# A nanobody against subunit B of an NADP-reducing hydrogenase

Target, from Bacillota (possibly one domain of the subunit): MRTLEDLNKLRDKLQAEISIRERKQEITVNVSMGTCGIAAGARETMKTLIEEISSKNIKDIALTQTGCLGACQQEPLVQIQKGGEKVTYINVDQEKARQIVNRHLLEGKVIEQWTKPEE

Starting nanobody: EVQLQASGGGFVQPGGSLRLSCAASGYSVSVFSIGWFRQAPGKEREFVSAINARDPSETYYADSVKGRFTISRDNSKNTVYLQMNSLRAEDTATYYCAPAAYFDGDEPDFFEEYWGQGTQVTVSS

Co-folded model of the target and the binder:
């Protein structure tokens, strides 16, 4: 044991590991980054998600990407999956990405007006 | 601010080994997948390896490095490692780490906006 700071870091790490093991499901955030998505700004959307999730210190989320999901006019698509449920947002620009992080990821509130209807 | 810093490069003879480190600040290595790429002078960037954010057993390697390189993660140090064994002259490059977006069936995409200076690996007799 080298310092009080080292002990505090160990305590915080153990508490985080316990929280992860107690969660039933991790959240996956997936961005459509095929050719249509990239042309519609999906890299900027992904960049905004990376920065917002990091600055808010959000944990227990996995950020991923996919190729084209077949709906070019609705891209960029952002899908939030938790357990067996999936919510897909359409036309997600940088501002929508920030709101999805703050409302859906942090507060658990789906932003219904931006969701893709089931088809 | 998100920043990834690669280190651990050096000069090594063919057949030798090096371990590179990717230390993250402002970024948890367990939230976003991290990957390595490399670039030799006059060549395009080349994917090397990536490790999945939530499942560190889910790893990816370029064919040119399979069996020789191993990617791993230590969450307690917020660091990703690349163990490079059986090094060859063609492995000479500057190595960078960056957040990587993962999707099934394809190589991870990299977000070069977040890497710092790379680390030089030189393999020469």
């Amino acid at each position: 044991m080298r310092t009080l700071e080292d002990l505090n870091k160990l305590r915080d790490k153990l508490q985080a590991e316990i929280s992860i093991r107690e969660r039933k499901q991790e959240i996956t955030v997936n961005v459509s980054m095929g050719t249509c998505g990239i042309a519609a700004g999906a890299r900027e959307t992904m960049k905004t998600l990376i920065e917002e999730i990091s600055s808010k210190n959000i944990k227990d989320i996995a950020l991923t990407q996919t190729g084209c999901l077949g709906a070019c006019q609705q891209e960029p698509l952002v899908q939030i999956q938790k357990g067996g449920e999936k919510v897909t947002y359409i036309n997600v620009d940088q501002e929508k990405a920030r709101q999805i992080v703050n409302r859906h990821l942090l507060e658990g509130k789906v932003i219904e007006q931006w969701t893709k209807p089931e088809e | 601010e998100v920043q990834l810093q690669a280190s651990g490069g050096g000069f090594v003879q063919p057949g030798g080994s090096l371990r590179l480190s990717c230390a993250a600040s402002g970024y948890s290595v367990s939230v976003f997948s991290i990957g390595w790429f490399r670039q030799a002078p006059g060549k395009e960037r080349e994917f090397v390896s990536a490790i999945n954010a939530r499942d560190p057993s889910e790893t990816y390697y370029a064919d040119s490095v399979k069996g020789r390189f191993t990617i791993s993660r230590d969450n307690s140090k917020n660091t990703v490692y690349l163990q490079m064994n059986s090094l060859r002259a063609e492995d000479t490059a500057t190595y960078y780490c960056a957040p990587a977006a993962y999707f099934d069936g394809d190589e991870p995409d990299f977000f070069e906006e977040y890497w710092g200076q790379g680390t030089q690996v030189t393999v020469s007799s």

The target site combines a helical face (R43, M46, K47, I50, E51, I53, S54), a strand running from I61 to Q65, and M33 in a loop. The nanobody's CDR1 and CDR2 meet the strand, while CDR1 and CDR3 cover the helix. Numbering is sequential along each chain rather than by an antibody scheme, and residues belong to the nanobody unless assigned to the target. All structures and outcomes here are computed, and none has been tested by experiment.

Round 1. V31→L + F111→Y. V31 makes a backbone hydrogen bond with target L63, and F111 rests against target R43, M46 and I50. The pair comes out ahead in the prediction and becomes the working design. L31 keeps the bond and adds packing with target I53, I61 and L63, Y111 trades target I50 for K47, and G26 gains a backbone bond to target S54. Leucine's longer reach plausibly fills a hydrophobic patch, though either substitution could contribute.

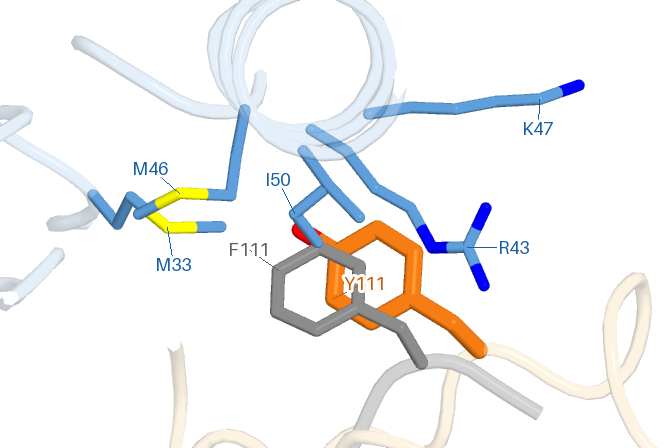
F111→Y beside target R43, M46, K47 and I50, with the old side chain gray, the new one orange and target residues blue. In every panel, a dashed line is a polar contact in that particular model; a bond that most other predictions lack is treated as absent in the text.

Round 2. L31→W + F110→L. L31 occupies that hydrophobic patch, and the F110 backbone bonds to target R43. Predicted affinity is far lower, and the pair is dropped. No reliable complex emerges, but tryptophan may be too bulky for the patch.

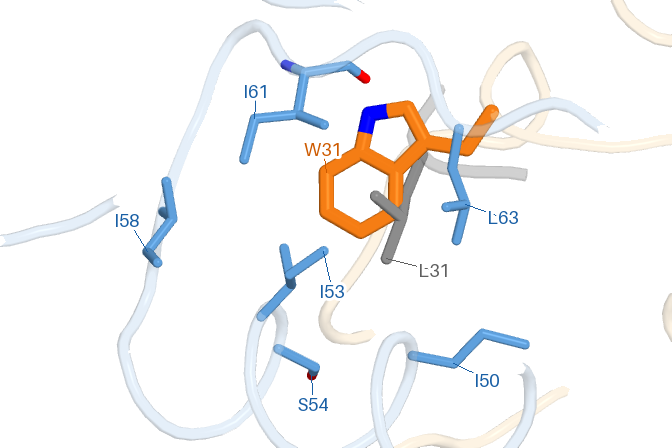
L31→W near target I53, I61 and L63.

Round 3. R54→L + Y111→E. R54 hydrogen-bonds to target T28 and touches A62, while Y111 lies on target R43, M46 and K47. The variant falls far behind in the prediction and is discarded. Its placement is uncertain. Glutamate might complement the basic residues, but it probably cannot replace a ring's packing surface.

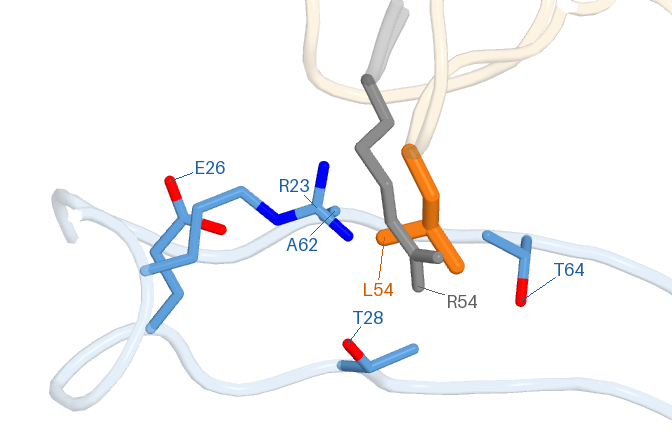
R54→L near target E26, T28, A62 and T64.

Round 4. Y27→F + S30→G + D109→F + Y111→R. Y27 contacts target I50, S30 grazes target I61, D109 forms a salt bridge with target R43, and Y111 covers the helix. The set is computed to be strongly unfavorable and is rejected. No dependable binding mode appears. Removing an acid and adding a base beside target R43 is a likely electrostatic cost.

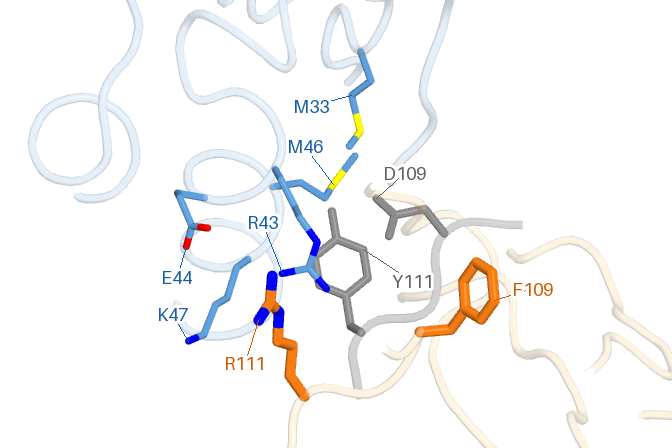
Y111→R and D109→F near target R43, M46 and K47, overlaid on the working design's pose.

Round 5. L31→V + F110→Y + Y111→L. The outgoing residues supply packing around target I61, a backbone bond to target R43 and the ring over target M46. Predicted affinity is much lower, so none is kept. The model cannot settle on a complex. Since the starting design accommodates V31, suspicion falls mainly on the CDR3 substitutions.

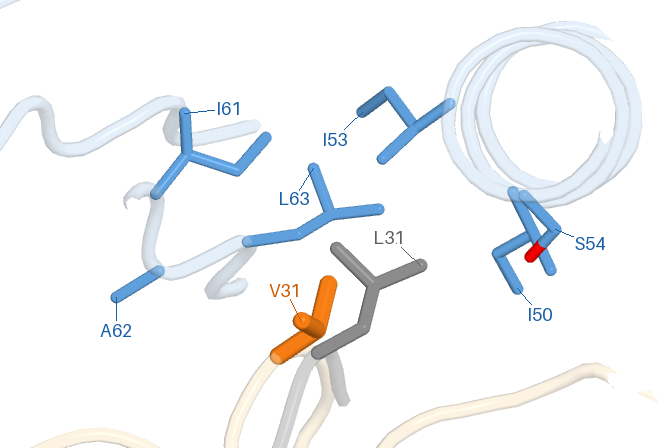
L31→V near target I53, I61 and L63.

Round 6. G26→K + Y114→H. The G26 backbone bonds to target S54, and Y114 both touches and hydrogen-bonds to target E51. The prediction puts this pair far behind, and it is set aside. The docking is unresolved. Histidine may fall short of the glutamate, or the loop may need glycine's flexibility.

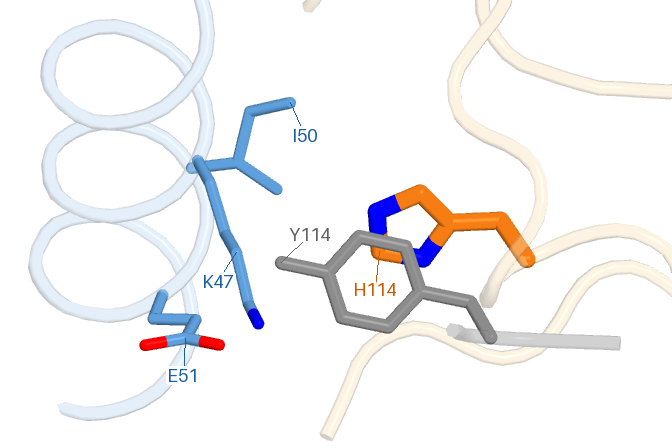
Y114→H near target K47, I50 and E51.

Round 7. Y111→Q + E113→D. Y111 packs along the helix, and E113 forms salt bridges with target R43 and K47. The result is computed to be very unfavorable, leaving the working design unchanged. With no credible pose, the cause is conjectural: glutamine lacks the ring, and aspartate keeps the charge but shortens its reach.

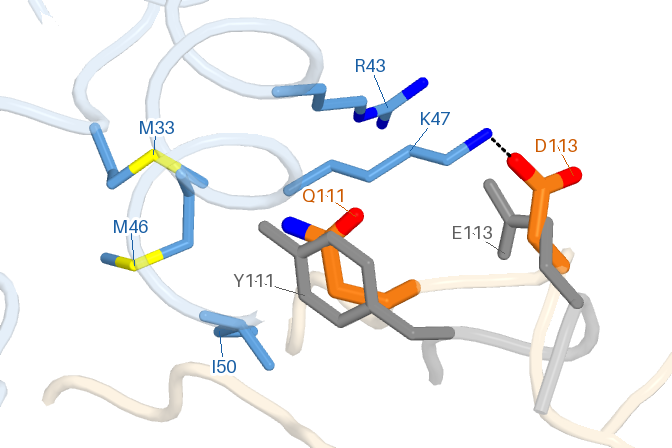
Y111→Q and E113→D near target R43, M46 and K47.

Round 8. G26→V + F32→I. G26 bonds to target S54, and F32 sits against target M46, I50 and L63. Predicted affinity is lower, and both are dropped. V26 only brushes target S54, and I32 no longer reaches target L63. Y27 shifts from target I50 to S54, Y111 loses target K47, and E113 loses its bridge to target R43. Branched side chains here apparently disturb the wider fit.

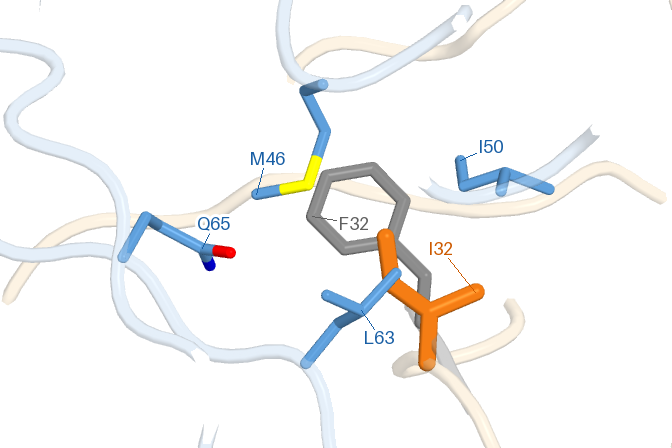
F32→I near target M46, I50, L63 and Q65.

Round 9. G26→R + Y111→Q + Y114→K. The existing residues engage target S54, the R43–K47 stretch and E51, respectively. The variant comes out far behind in the prediction and is not retained. No convincing arrangement is found. Two rings are lost, and added positive charge near target K47 may outweigh any attraction to E51.

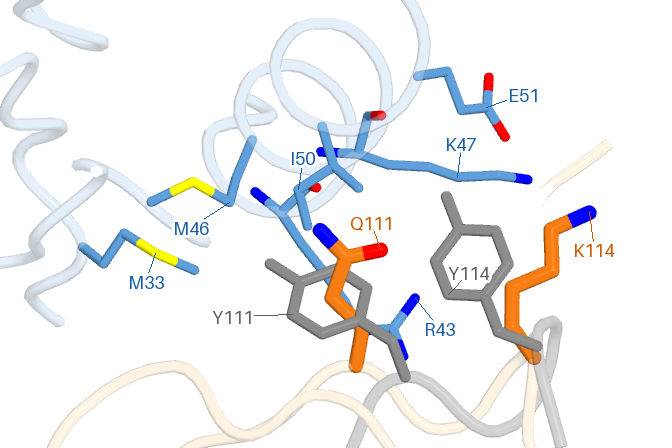
Y111→Q and Y114→K near target R43, M46, K47 and E51, overlaid on the working design's pose.

Round 10. L31→V + Y102→F + P108→F + Y111→F. L31 and Y111 hold their usual contacts, Y102 skims target Q65, and P108 has no lasting partner. The combination is computed to be unfavorable and is discarded. F111 packs with the same residues as tyrosine, F102 leans on target Q65, and F108 finds no partner. V31 retains only its backbone bond, while G26, Y27 and F32 lose target S54, I50 and M46, respectively. A looser CDR1 is the likely cost.

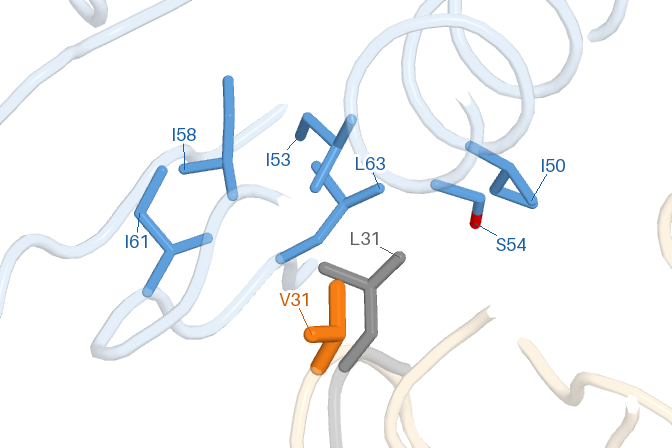
L31→V beside target I53, I61 and L63.

Round 11. F32→Y + A53→V. F32 spans target M46, I50 and L63, whereas A53 makes no persistent contact. Predicted affinity is higher, and both enter the working design. Y32 preserves the ring's packing and also touches and hydrogen-bonds to target Q65. V53 meets target A62, and R54 gains target T64. Together they seem to secure the strand without giving up the helix.

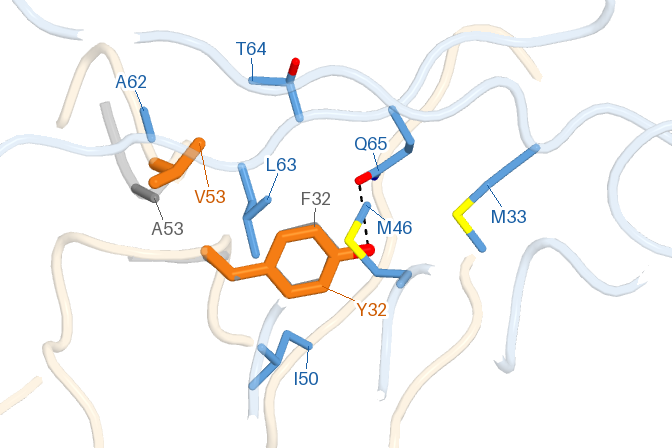
F32→Y and A53→V near target M46, I50, A62, L63 and Q65.

Round 12. L31→V + R54→S + A101→Y. L31 fills its patch, R54 contacts target T28, A62 and T64, and A101 lightly touches target Q65. This set comes out behind in the prediction and is rejected. Y101 packs against target M33 and R43, bonding to the latter, and Y102 gains packing with target Q65. However, V31 and the new serine offer little packing, Y32 loses packing with target Q65, and D109 loses its salt bridge. These losses presumably outweigh the gains.

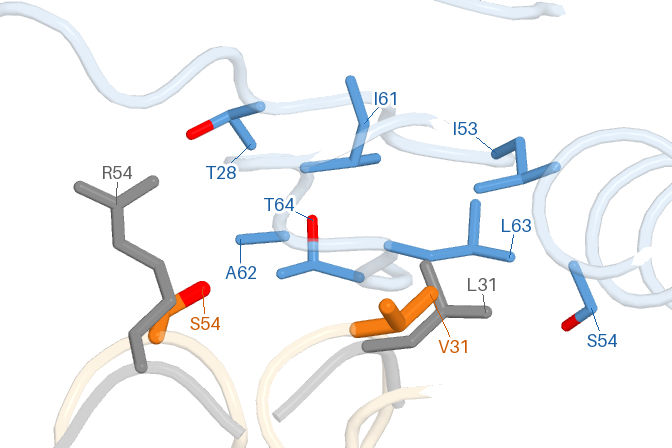
L31→V and R54→S near target T28, I53, I61, A62 and L63.

Round 13. S33→N + R54→L + Y102→I. S33 has no stable partner, R54 bonds to target T28 and rests on A62 and T64, and the Y102 backbone bonds to target Q65. The set is computed to be favorable and is carried forward. N33 adds a hydrogen bond to target Q65, a plausible source of the gain. I102 preserves the backbone bond, and L54 keeps only target T64. Its acceptance here points toward Y111→E as the liability in round 3.

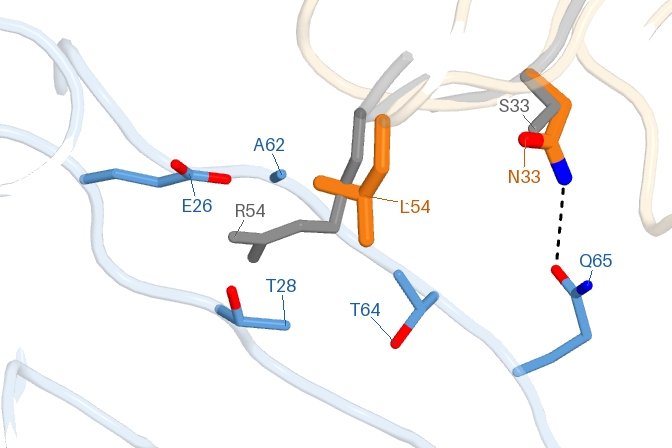
R54→L and S33→N near target T28, A62, T64 and Q65.

Round 14. S30→F + Y32→L + V53→L + Y111→Q. S30 and V53 lightly touch the target strand, Y32 links helix and strand, and Y111 now also bonds to the backbone of target R43. Predicted affinity is far lower, and the working design stands. The complex is poorly defined, probably because both tyrosines are gone, although crowding at the strand could contribute.

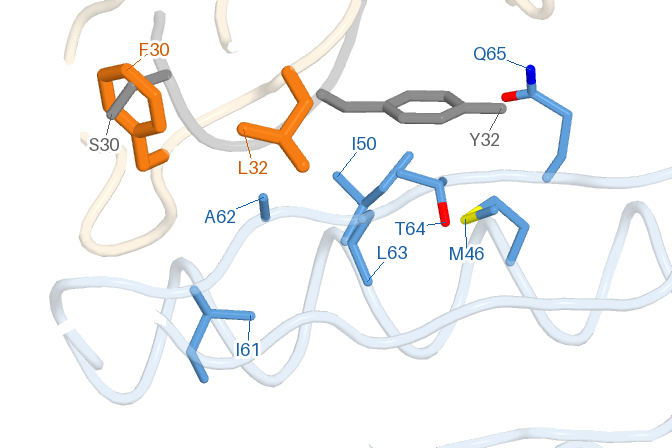
Y32→L and S30→F near target M46, I50, I61, L63 and Q65, overlaid on the working design's pose.

Round 15. I34→T + P56→A + F103→L + D104→G. Only F103 consistently touches the target, at M33 and Q65. The variant comes out ahead in the prediction, and all four are kept. L103 holds the same partners and the other three remain out of contact, while A101 gains target M33 and Y114 gains target K47. The loops may settle differently, but the contacts do not clearly explain the improvement.

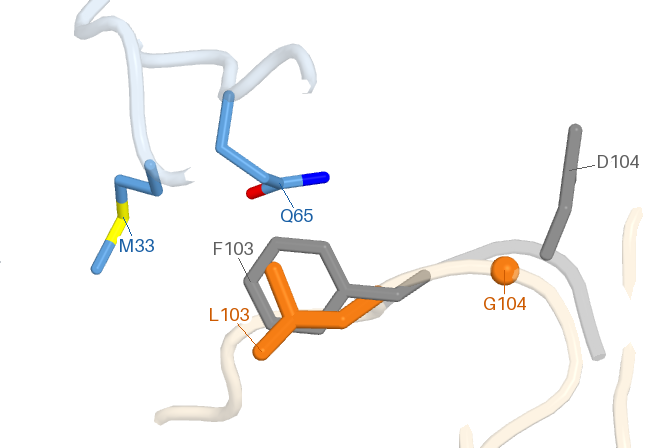
F103→L and D104→G near target M33 and Q65.

Round 16. L54→M + A101→G + Y114→D. L54 rests on target T64, A101 on target M33, and Y114 on target K47 and E51, with a hydrogen bond to E51. These substitutions are computed to be highly unfavorable and are dropped. No trustworthy pose results. Aspartate may be repelled by target E51, and glycine removes a packing methyl group.

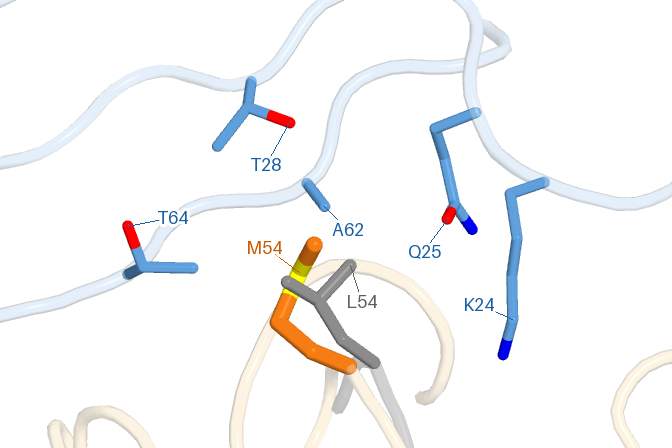
L54→M near target T28, A62 and T64, overlaid on the working design's pose.

The best design overall, from round 15, comes out far ahead of the start in the prediction and has a confidently modelled interface: EVQLQASGGGFVQPGGSLRLSCAASGYSVSLYNTGWFRQAPGKEREFVSAINVLDASETYYADSVKGRFTISRDNSKNTVYLQMNSLRAEDTATYYCAPAAILGGDEPDFYEEYWGQGTQVTVSS

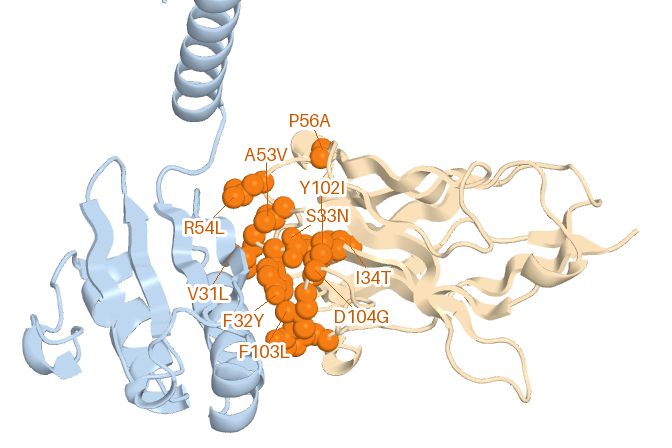
The final complex, with the target pale blue, the nanobody pale orange and side chains that differ from the start as orange spheres.

Against this target, the predictions favor leucine at nanobody position 31, packing with target I53, I61 and L63, and tyrosine at 32, joining the helix to target Q65. N33 and the backbone at 102 also bond to that glutamine, while A101 and L103 cover target M33. Along the helix, the favored design keeps a ring at 111, tyrosine at 114 facing target E51, and acidic D109, E112 and E113 around target R43.

The predictions argue against shrinking or greatly enlarging residue 31, removing the rings at 32, 111 or 114, replacing G26 or F110, and weakening the acidic cluster. Because every substitution is tried alongside others, each of these preferences remains an inference.